# A tryptophan on the rim: a seminar on one designed binder

Let's begin with a tryptophan. It stands on a loop of the target, a broad, flat, greasy side chain, and a binder that wants this site has to decide what to do with it. The target is chloramphenicol phosphotransferase from Lachnospiraceae, an enzyme that inactivates the antibiotic chloramphenicol by phosphorylating it. Every structure and every effect on binding in this talk is computed by a model, not measured at a bench.

Target sequence: MKRGKVIFLNGVSSSGKTTLAWKIQDLAKEPYYQISQDMFCEIWPGQFWTIMPEKIFNHTMSLMYSTVRMFVDKGENVVLDHVLLCDEKLKSDNGEATLQEFKEIMNDVKVLYVKVECPIEELQRREKLRGNREVGLAESQIELLNPQHDYDIVINTYNDNTEVSAKRILELIGHE

Starting binder: MTEKKREYLEALKKLAETGDSKELKEAVARSKDDPEANFLAHRLYSAGVVRMLKERAERRAAEAQ

Predicted starting complex, target first:
């Protein structure tokens, strides 16, 4: 039975990941389901977001990864829209979702790891225009992303054409 | 737990209770030099949890009227 494939999009909030994901879906010749961190955090465990937010977040990410694996095992392709942050100086008893943890879960699955970047000044501009993001978060998030060598490709949403980027991604994962 | 992380968590609880994000925004700004508080703040904002807490608090306030 043929397993699905995964396009792993990781980047800071407002980096243009969702627009890129939608363009990938528009250009793909087979279905790709969008699964996002936002969707899973909306599966709401009530008051415990304020009581034990670190444990809730890490468990929620674990559930998301298991769900991606389930889609893949059923032969469905996924574009994963993620803001996976990692601070190597912080080790937590609550566990941490990491890029390595995801790679281990998907070790026998075809995954294309994409870093989605946007220059800091453009991210700050986008934060201001939307008005619903806290000031200065984009700058800090850039520092918390895994380095470029952990990914198969890097996409710059400010400098690169979105359609060209989506075609590159689909060529890398879809034509083996 | 660091003092800045505790302040952030207290502000988060207040947001959940009242829908007022003013103190949370101030706590986030103060947390930038504390790696644990900064990391937690980024996770909850990027996940939309802050937005959802505010929306739920506002809904409860409207229903109490």
């Amino acid at each position: 039975m043929k397993r699905g494939k995964v396009i792993f999009l990781n980047g800071v909030s407002s980096s243009g990941k969702t627009t890129l994901a939608w363009k990938i879906q528009d250009l793909a010749k087979e279905p790709y389901y969008q699964i996002s961190q936002d969707m899973f955090c909306e599966i709401w465990p009530g008051q415990f977001w304020t009581i034990m937010p670190e444990k809730i977040f890490n468990h929620t990410m674990s559930l998301m990864y298991s769900t991606v694996r389930m889609f893949v095992d059923k032969g469905e392709n996924v574009v994963l829209d993620h803001v996976l942050l990692c601070d190597e100086k912080l080790k937590s008893d609550n566990g941490e979702a990491t890029l390595q943890e995801f790679k281990e879960i998907m070790n026998d699955v075809k995954v294309l790891y994409v870093k989605v970047e946007c220059p800091i000044e453009e991210l700050q501009r986008r934060e201001k225009l939307r008005g619903n993001r806290e000031v200065g978060l984009a700058e800090s998030q850039i520092e918390l992303l895994n380095p470029q060598h952990d990914y198969d490709i890097v996409i710059n949403t400010y400098n690169d054409n979105t359609e060209v980027s989506a075609k590159r991604i689909l060529e890398l994962i879809g034509h083996e | 737990m660091t003092e800045k992380k505790r302040e952030y968590l207290e502000a988060l609880k207040k947001l959940a209770e009242t829908g007022d994000s003013k103190e949370l925004k101030e706590a986030v700004a103060r947390s930038k030099d504390d790696p644990e508080a900064n990391f937690l703040a980024h996770r909850l904002y990027s996940a939309g949890v802050v937005r959802m807490l505010k929306e739920r608090a506002e809904r409860r306030a409207a229903e109490a009227q």

That tryptophan is the target's W44. Nearby, on a helix, sit W49, T50, P53 and F57. Further along is a greasy patch built from L85, C86, L90 and L144, and between and around these lie charged residues: E54, D93, R130 and E134.

The binder is a 65-residue bundle of helices. Its helix 3 supplies most of the contacts, with F39 on the greasy patch and R43 beside F57. Helix 1 adds K5, L9 and L12, while helix 4 covers W44. We change the binder only, and each mutation is judged against the best design so far.

## Y45F

Let's talk about Y45F. It is predicted to hurt binding to the target. Y45 sits on helix 3, where it hydrogen-bonds to the target's E134 and rests against E134 and L137. Phenylalanine keeps the ring but loses the hydroxyl, so it can't make that hydrogen bond, which may be the cost. The model gives F45 no pose we can trust. The starting design remains the best design so far.

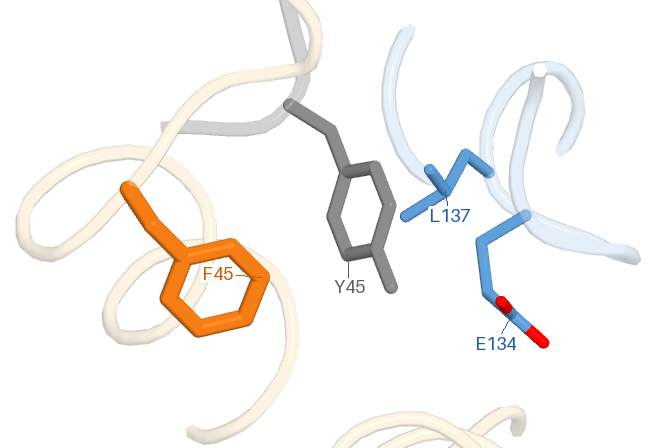
Close-up of Y45F laid onto the earlier design's pose, with the old side chain gray, the new one orange and target residues E134 and L137 blue. These views use one predicted model apiece and draw its polar contacts as dashes; the discussion ignores those that don't recur across predictions.

## M52P

The log entry for M52P against the best design so far reads: predicted better. On helix 4, M52 lies against the target's C41, E42 and W44; P52 only grazes E42 and W44. Elsewhere, binder R43 gains a salt bridge with D93, while Y45 loses its hydrogen bond to E134. The new charge pair may help, since the contacts at position 52 itself shrink. M52P is carried forward.

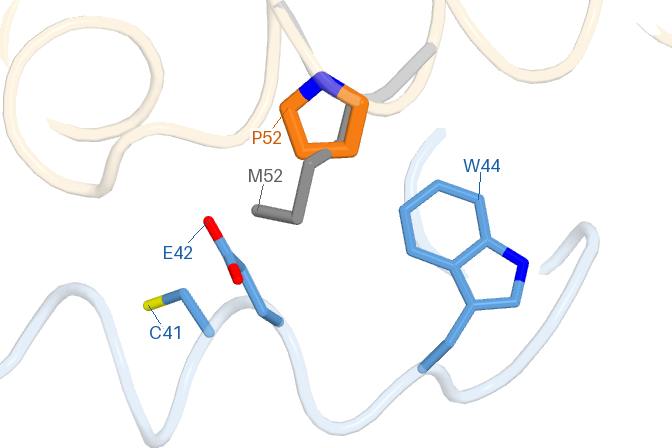
Close-up of M52P, with target residues C41, E42 and W44.

## Y45F, now beside P52

For the Y45F variant, the interface is predicted to bind the target no differently this time. In the current design Y45 touches L137 and no longer hydrogen-bonds to E134. F45 touches L137 too. With no hydrogen bond left to lose, the missing hydroxyl probably matters little. The same mutation can carry a different price on a different background. The design with P52 stays the best so far.

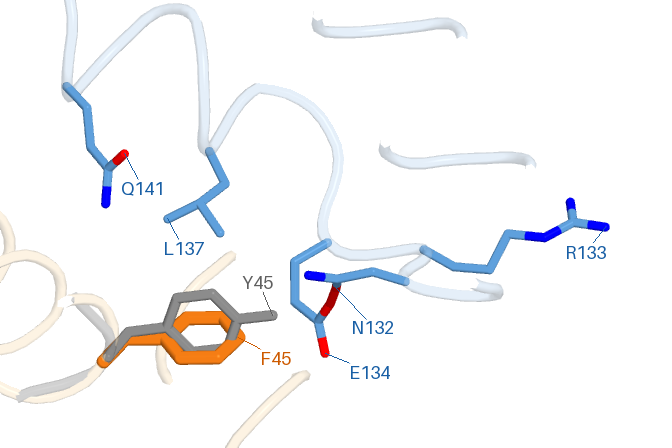
Close-up of Y45F in the later design, with target residues N132, R133, E134, L137 and Q141.

## Y45F + V50P

On Y45F + V50P, the predicted affinity flag reads flat. F45 rests on the target's E134 and L137, a slightly wider contact than Y45 has. V50, on helix 4, has no steady contact with the target, and neither does P50. A residue that faces away from the partner has little direct say in binding, which fits this result. Nothing is carried forward.

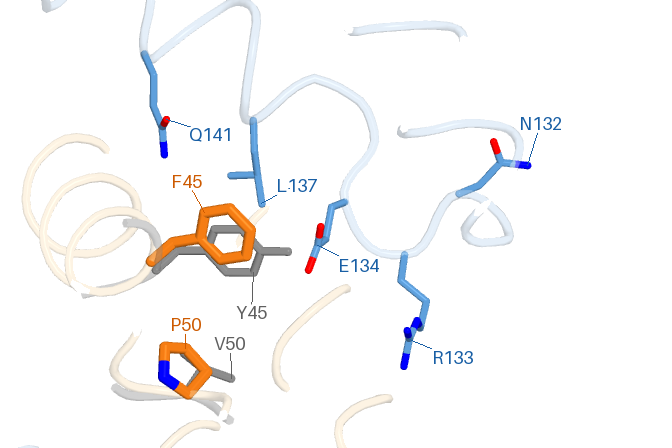
Close-up of Y45F + V50P, with target residues N132, R133, E134, L137 and Q141.

## L40H

The L40H mutant should, by prediction, bind the target just as the best design so far does. L40 is a helix 3 leucine lying on the target's P53 and E54. H40 leaves P53 and sits by E54 and D93 instead. Around it, L12 picks up P53, Y8 hydrogen-bonds to E54, and the K25 side chain hydrogen-bonds to the backbone of R133. Against that, H42 loses L137 and A47 loses C41. Gains and losses may roughly cancel. L40 stays.

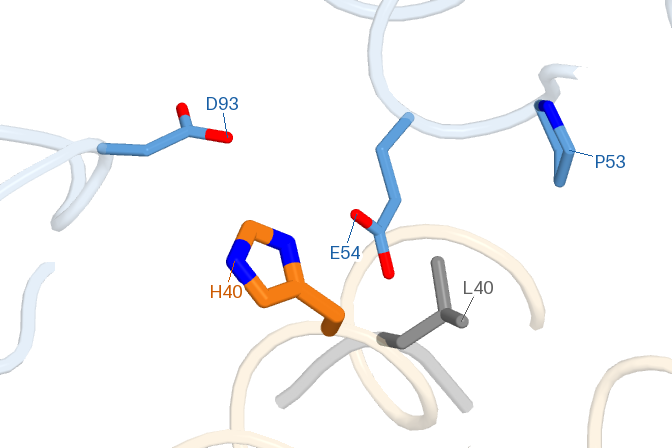
Close-up of L40H, with target residues P53, E54 and D93.

## R43Y

The binder bearing R43Y is predicted to stick to the target far worse than the best design so far. R43, in the middle of helix 3, does three jobs: it lies against F57, hydrogen-bonds to N58 and forms a salt bridge with D93. Tyrosine could offer a ring to F57, but it has no positive charge for D93, a likely reason for the drop. No reliable pose emerges for Y43. R43 stays.

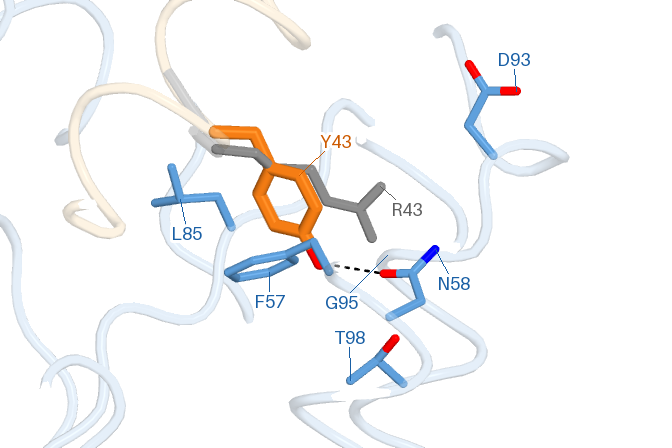
Close-up of R43Y, with target residues F57, N58, L85, D93, G95 and T98.

## G48Y

Let's talk about G48Y. It is predicted to hurt binding to the target, and by a large margin. G48 is in the loop between helices 3 and 4, just brushing the target's D38. Glycine has no side chain, and tyrosine brings a large one, so crowding is a plausible explanation. The model can't place Y48 with confidence. G48 stays.

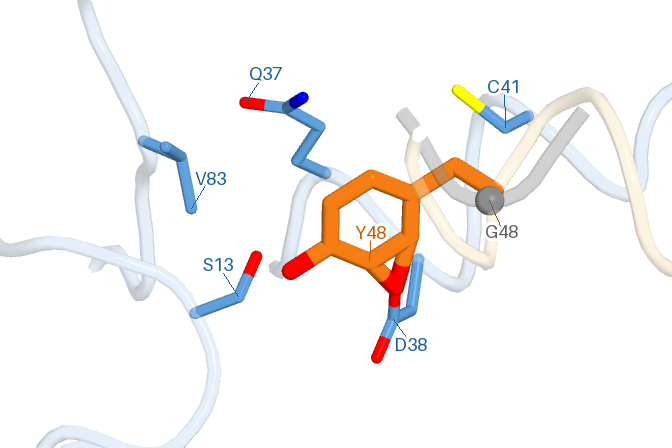
Close-up of G48Y, with target residues S13, Q37, D38, C41 and V83.

## R43A

The log for R43A against the best design so far: predicted far worse. We are back at the arginine that serves F57, N58 and D93. Alanine is small and uncharged, so it can't replace the salt bridge, and little of it is left to cover F57. Like Y43, A43 has no dependable pose. Losing the positive charge is common to both failures. R43 stays again.

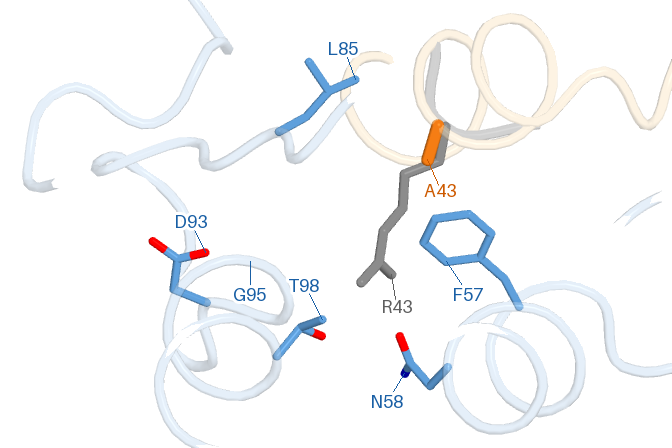
Close-up of R43A, with target residues F57, N58, L85, D93, G95 and T98.

## L12H

For the L12H variant, the interface with the target is predicted to bind worse. L12 is on helix 1, pressed against T50. H12 only grazes that same threonine. Histidine is more polar than leucine, so it probably gives up some greasy contact here. L12 stays.

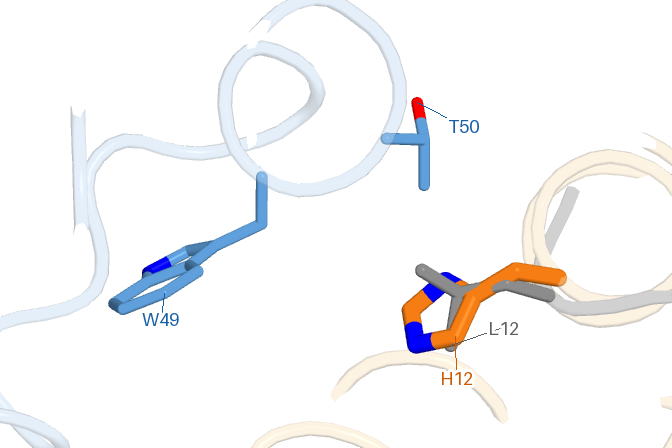
Close-up of L12H, with target residues W49 and T50.

## F39K

On F39K, the predicted affinity flag reads down, and far down. F39 is the helix 3 aromatic that fills the greasy patch, touching the target's L85, C86, D87, L90 and N94. Lysine puts a charge where a ring was, and that likely suits L85 and L90 badly, even with D87 close by. K39 gets no trustworthy pose. F39 stays.

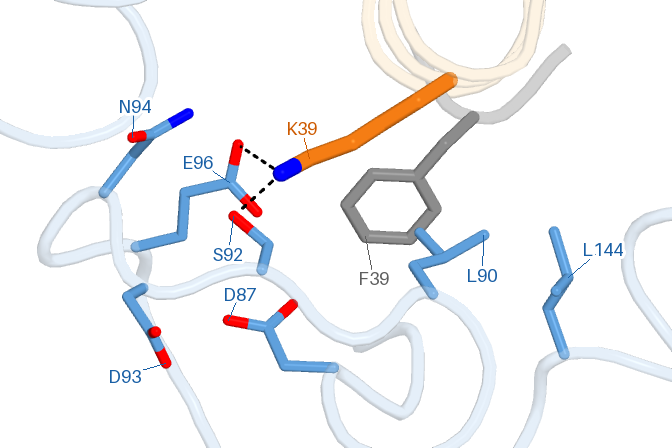
Close-up of F39K, with target residues D87, L90, S92, D93, N94, E96 and L144.

## L40F + R43K

The L40F + R43K mutant should, by prediction, bind the target less avidly than the best design so far. F40 keeps E54 but loses P53, which L12 picks up. K43 holds salt bridges with E54 and D93 and still covers F57, but the hydrogen bond to N58 is gone. That loss may contribute, though two mutations arrive together and we can't split the blame. Neither is kept.

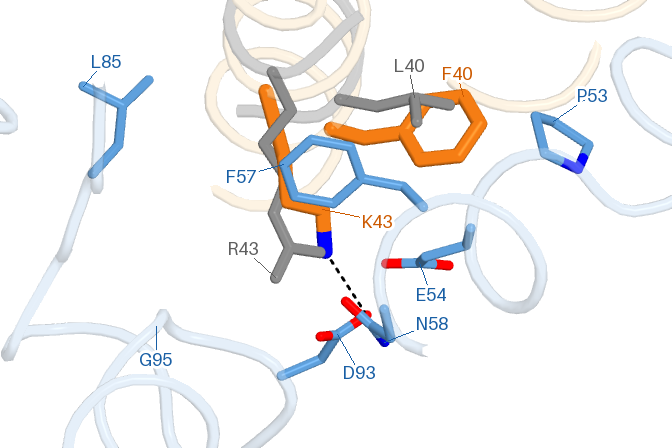
Close-up of L40F + R43K, with target residues P53, E54, F57, N58, L85, D93 and G95.

## G48H

The binder bearing G48H is predicted to stick to the target far worse than the best design so far. This is the loop glycine near D38 once more. Histidine is smaller than tyrosine and differs in chemistry, yet the prediction falls just as clearly, so any sizeable side chain may be too much here. H48 has no confident placement. G48 stays.

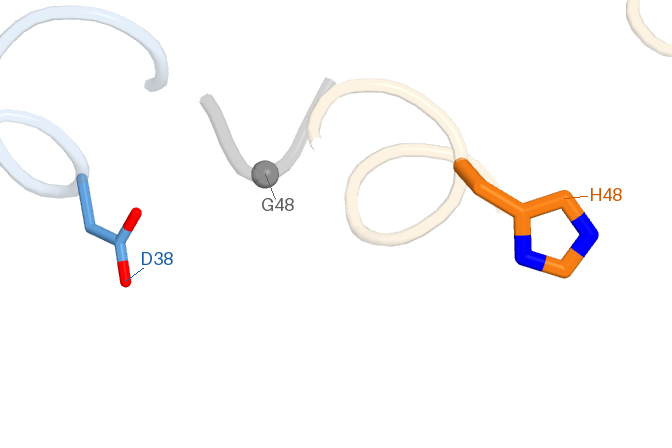
Close-up of G48H laid onto the earlier design's pose, with target residue D38.

## R51K

Let's talk about R51K. It is predicted to help binding to the target. On helix 4, R51 forms a salt bridge with the target's E42; K51 keeps the positive charge but makes no steady contact. So a visible interaction disappears and the prediction still improves. The contacts don't explain it, and we should leave it there. R51K is carried forward, alongside P52.

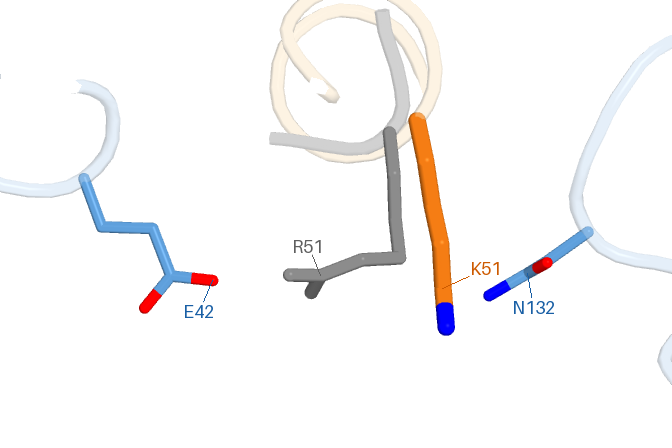
Close-up of R51K, with target residues E42 and N132.

## E10K

The log for E10K against the best design so far: predicted equivalent. E10 is on helix 1 and has no steady contact with the target, and K10 has none either. Even a full reversal of charge seems to count for little at a position this detached. E10 stays.

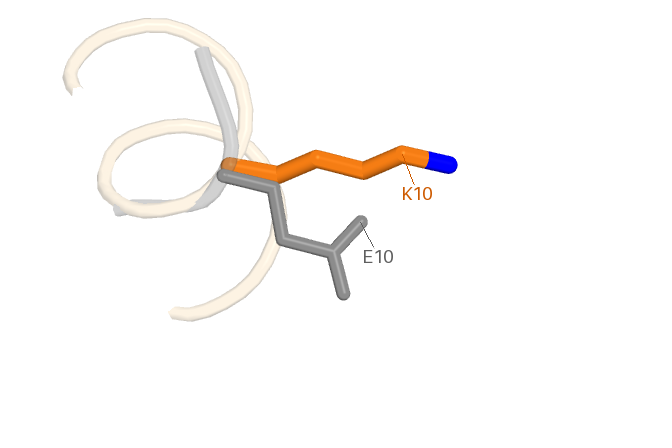
Close-up of E10K, with no target residue near enough to be drawn.

## L44M

For the L44M variant, the interface is predicted to bind the target no differently. L44, on helix 3, lies on W49 and P53, and M44 does the same. Both side chains are greasy and similar in size, so the swap is probably a fair one. R43 also gains a salt bridge with E54, without a visible benefit. L44 stays.

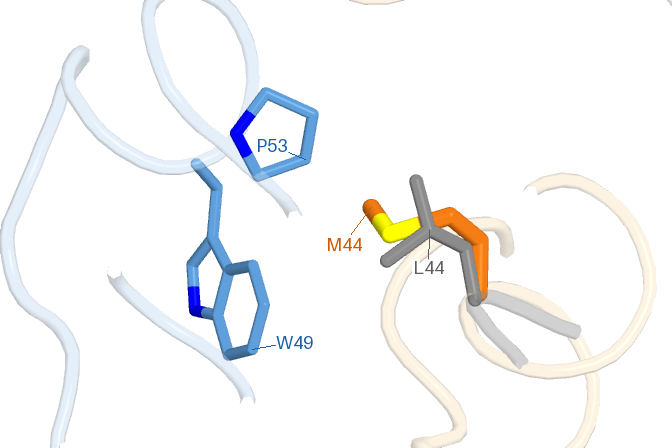
Close-up of L44M, with target residues W49 and P53.

## L12V + R43Y

On L12V + R43Y, the predicted affinity flag reads far down. L12 sits on T50, and R43 serves F57, N58 and D93; neither replacement gets a reliable pose. R43Y alone already falls this hard, so the lost charge may account for much of it. What L12V adds, we can't tell. Both original residues stay.

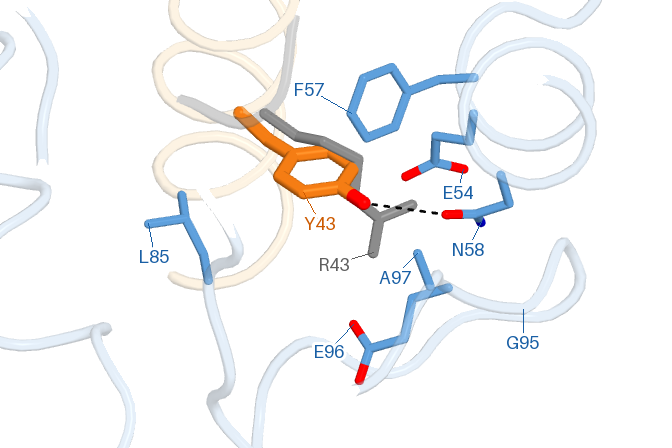
Close-up of R43Y from the L12V + R43Y variant, with target residues E54, F57, N58, L85, G95, E96 and A97.

## A47Y

The A47Y mutant should, by prediction, bind the target less avidly than the best design so far. A47 is a small residue on helix 3, tucked against C41 and F57. Y47 loses both and just skims D38 and E42. V49 gains C41, but L40 loses P53, L44 loses W49 and S46 loses V83. The bulk of tyrosine probably disturbs its neighbors. A47 stays.

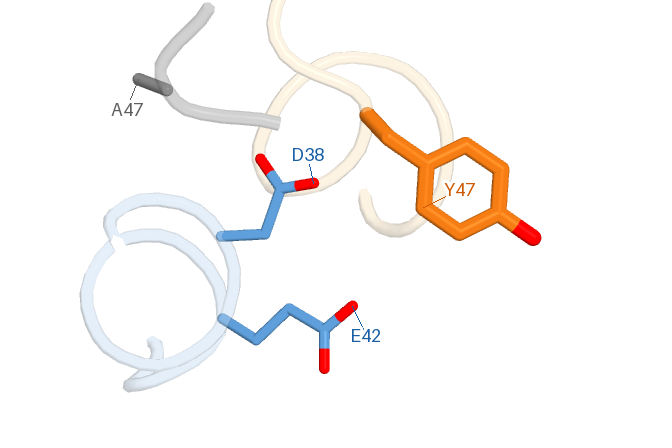
Close-up of A47Y, with the old binder laid onto the new pose and target residues D38 and E42.

## H42N + Y45E

The binder bearing H42N + Y45E is predicted to stick to the target better than the best design so far. H42 hydrogen-bonds to S140 and touches L137, Q141 and L144. N42 keeps Q141 and L144, and its backbone hydrogen-bonds to Q141. Y45 touches R133 and L137, with a backbone hydrogen bond to R133; E45 keeps L137 and forms a salt bridge with R130. Binder N38 also gains a hydrogen bond to S140. The opposite charges of E45 and R130 may help, but the two mutations are never separated. Both are carried forward.

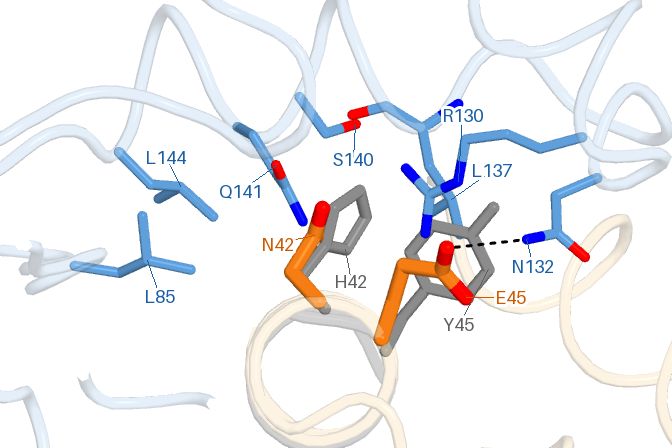
Close-up of H42N + Y45E, with target residues L85, R130, N132, L137, S140, Q141 and L144.

## The design we end with

The overall best carries M52P, R51K, H42N and Y45E, and is predicted to bind far better than the starting design.

Final binder: MTEKKREYLEALKKLAETGDSKELKEAVARSKDDPEANFLANRLESAGVVKPLKERAERRAAEAQ

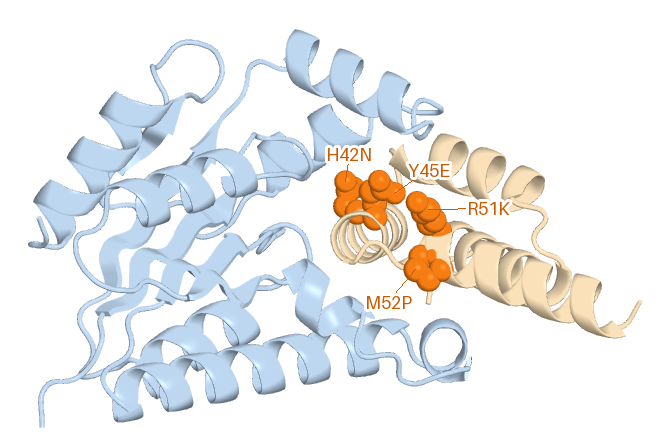
The whole final complex, target pale blue and binder pale orange, with the side chains that differ from the start as orange spheres.

## What this target wants from a binder

The predictions favor a greasy aromatic at position 39, against L85, C86 and L90; lysine fails there. They favor arginine at 43, where F57, N58 and D93 meet. Alanine and tyrosine both fall far, and lysine is tried only alongside L40F, so its own cost is open.

Position 12 prefers leucine to histidine against T50. Position 44 takes leucine or methionine against W49 and P53, and position 40 accepts histidine as well as leucine. Keep 47 small and 48 glycine: the bulkier side chains tried there all lose.

At 45, what works depends on the background. Losing tyrosine's hydroxyl hurts only while it bonds to E134, and glutamate facing R130 looks promising, though only ever seen with N42. Proline at 52 and lysine at 51 are favored too, for reasons the contacts leave unclear.

And our opening tryptophan? In the final model W44 is covered by P52, L53 and R56. The last two are never varied, so their worth remains a question for the next experiment.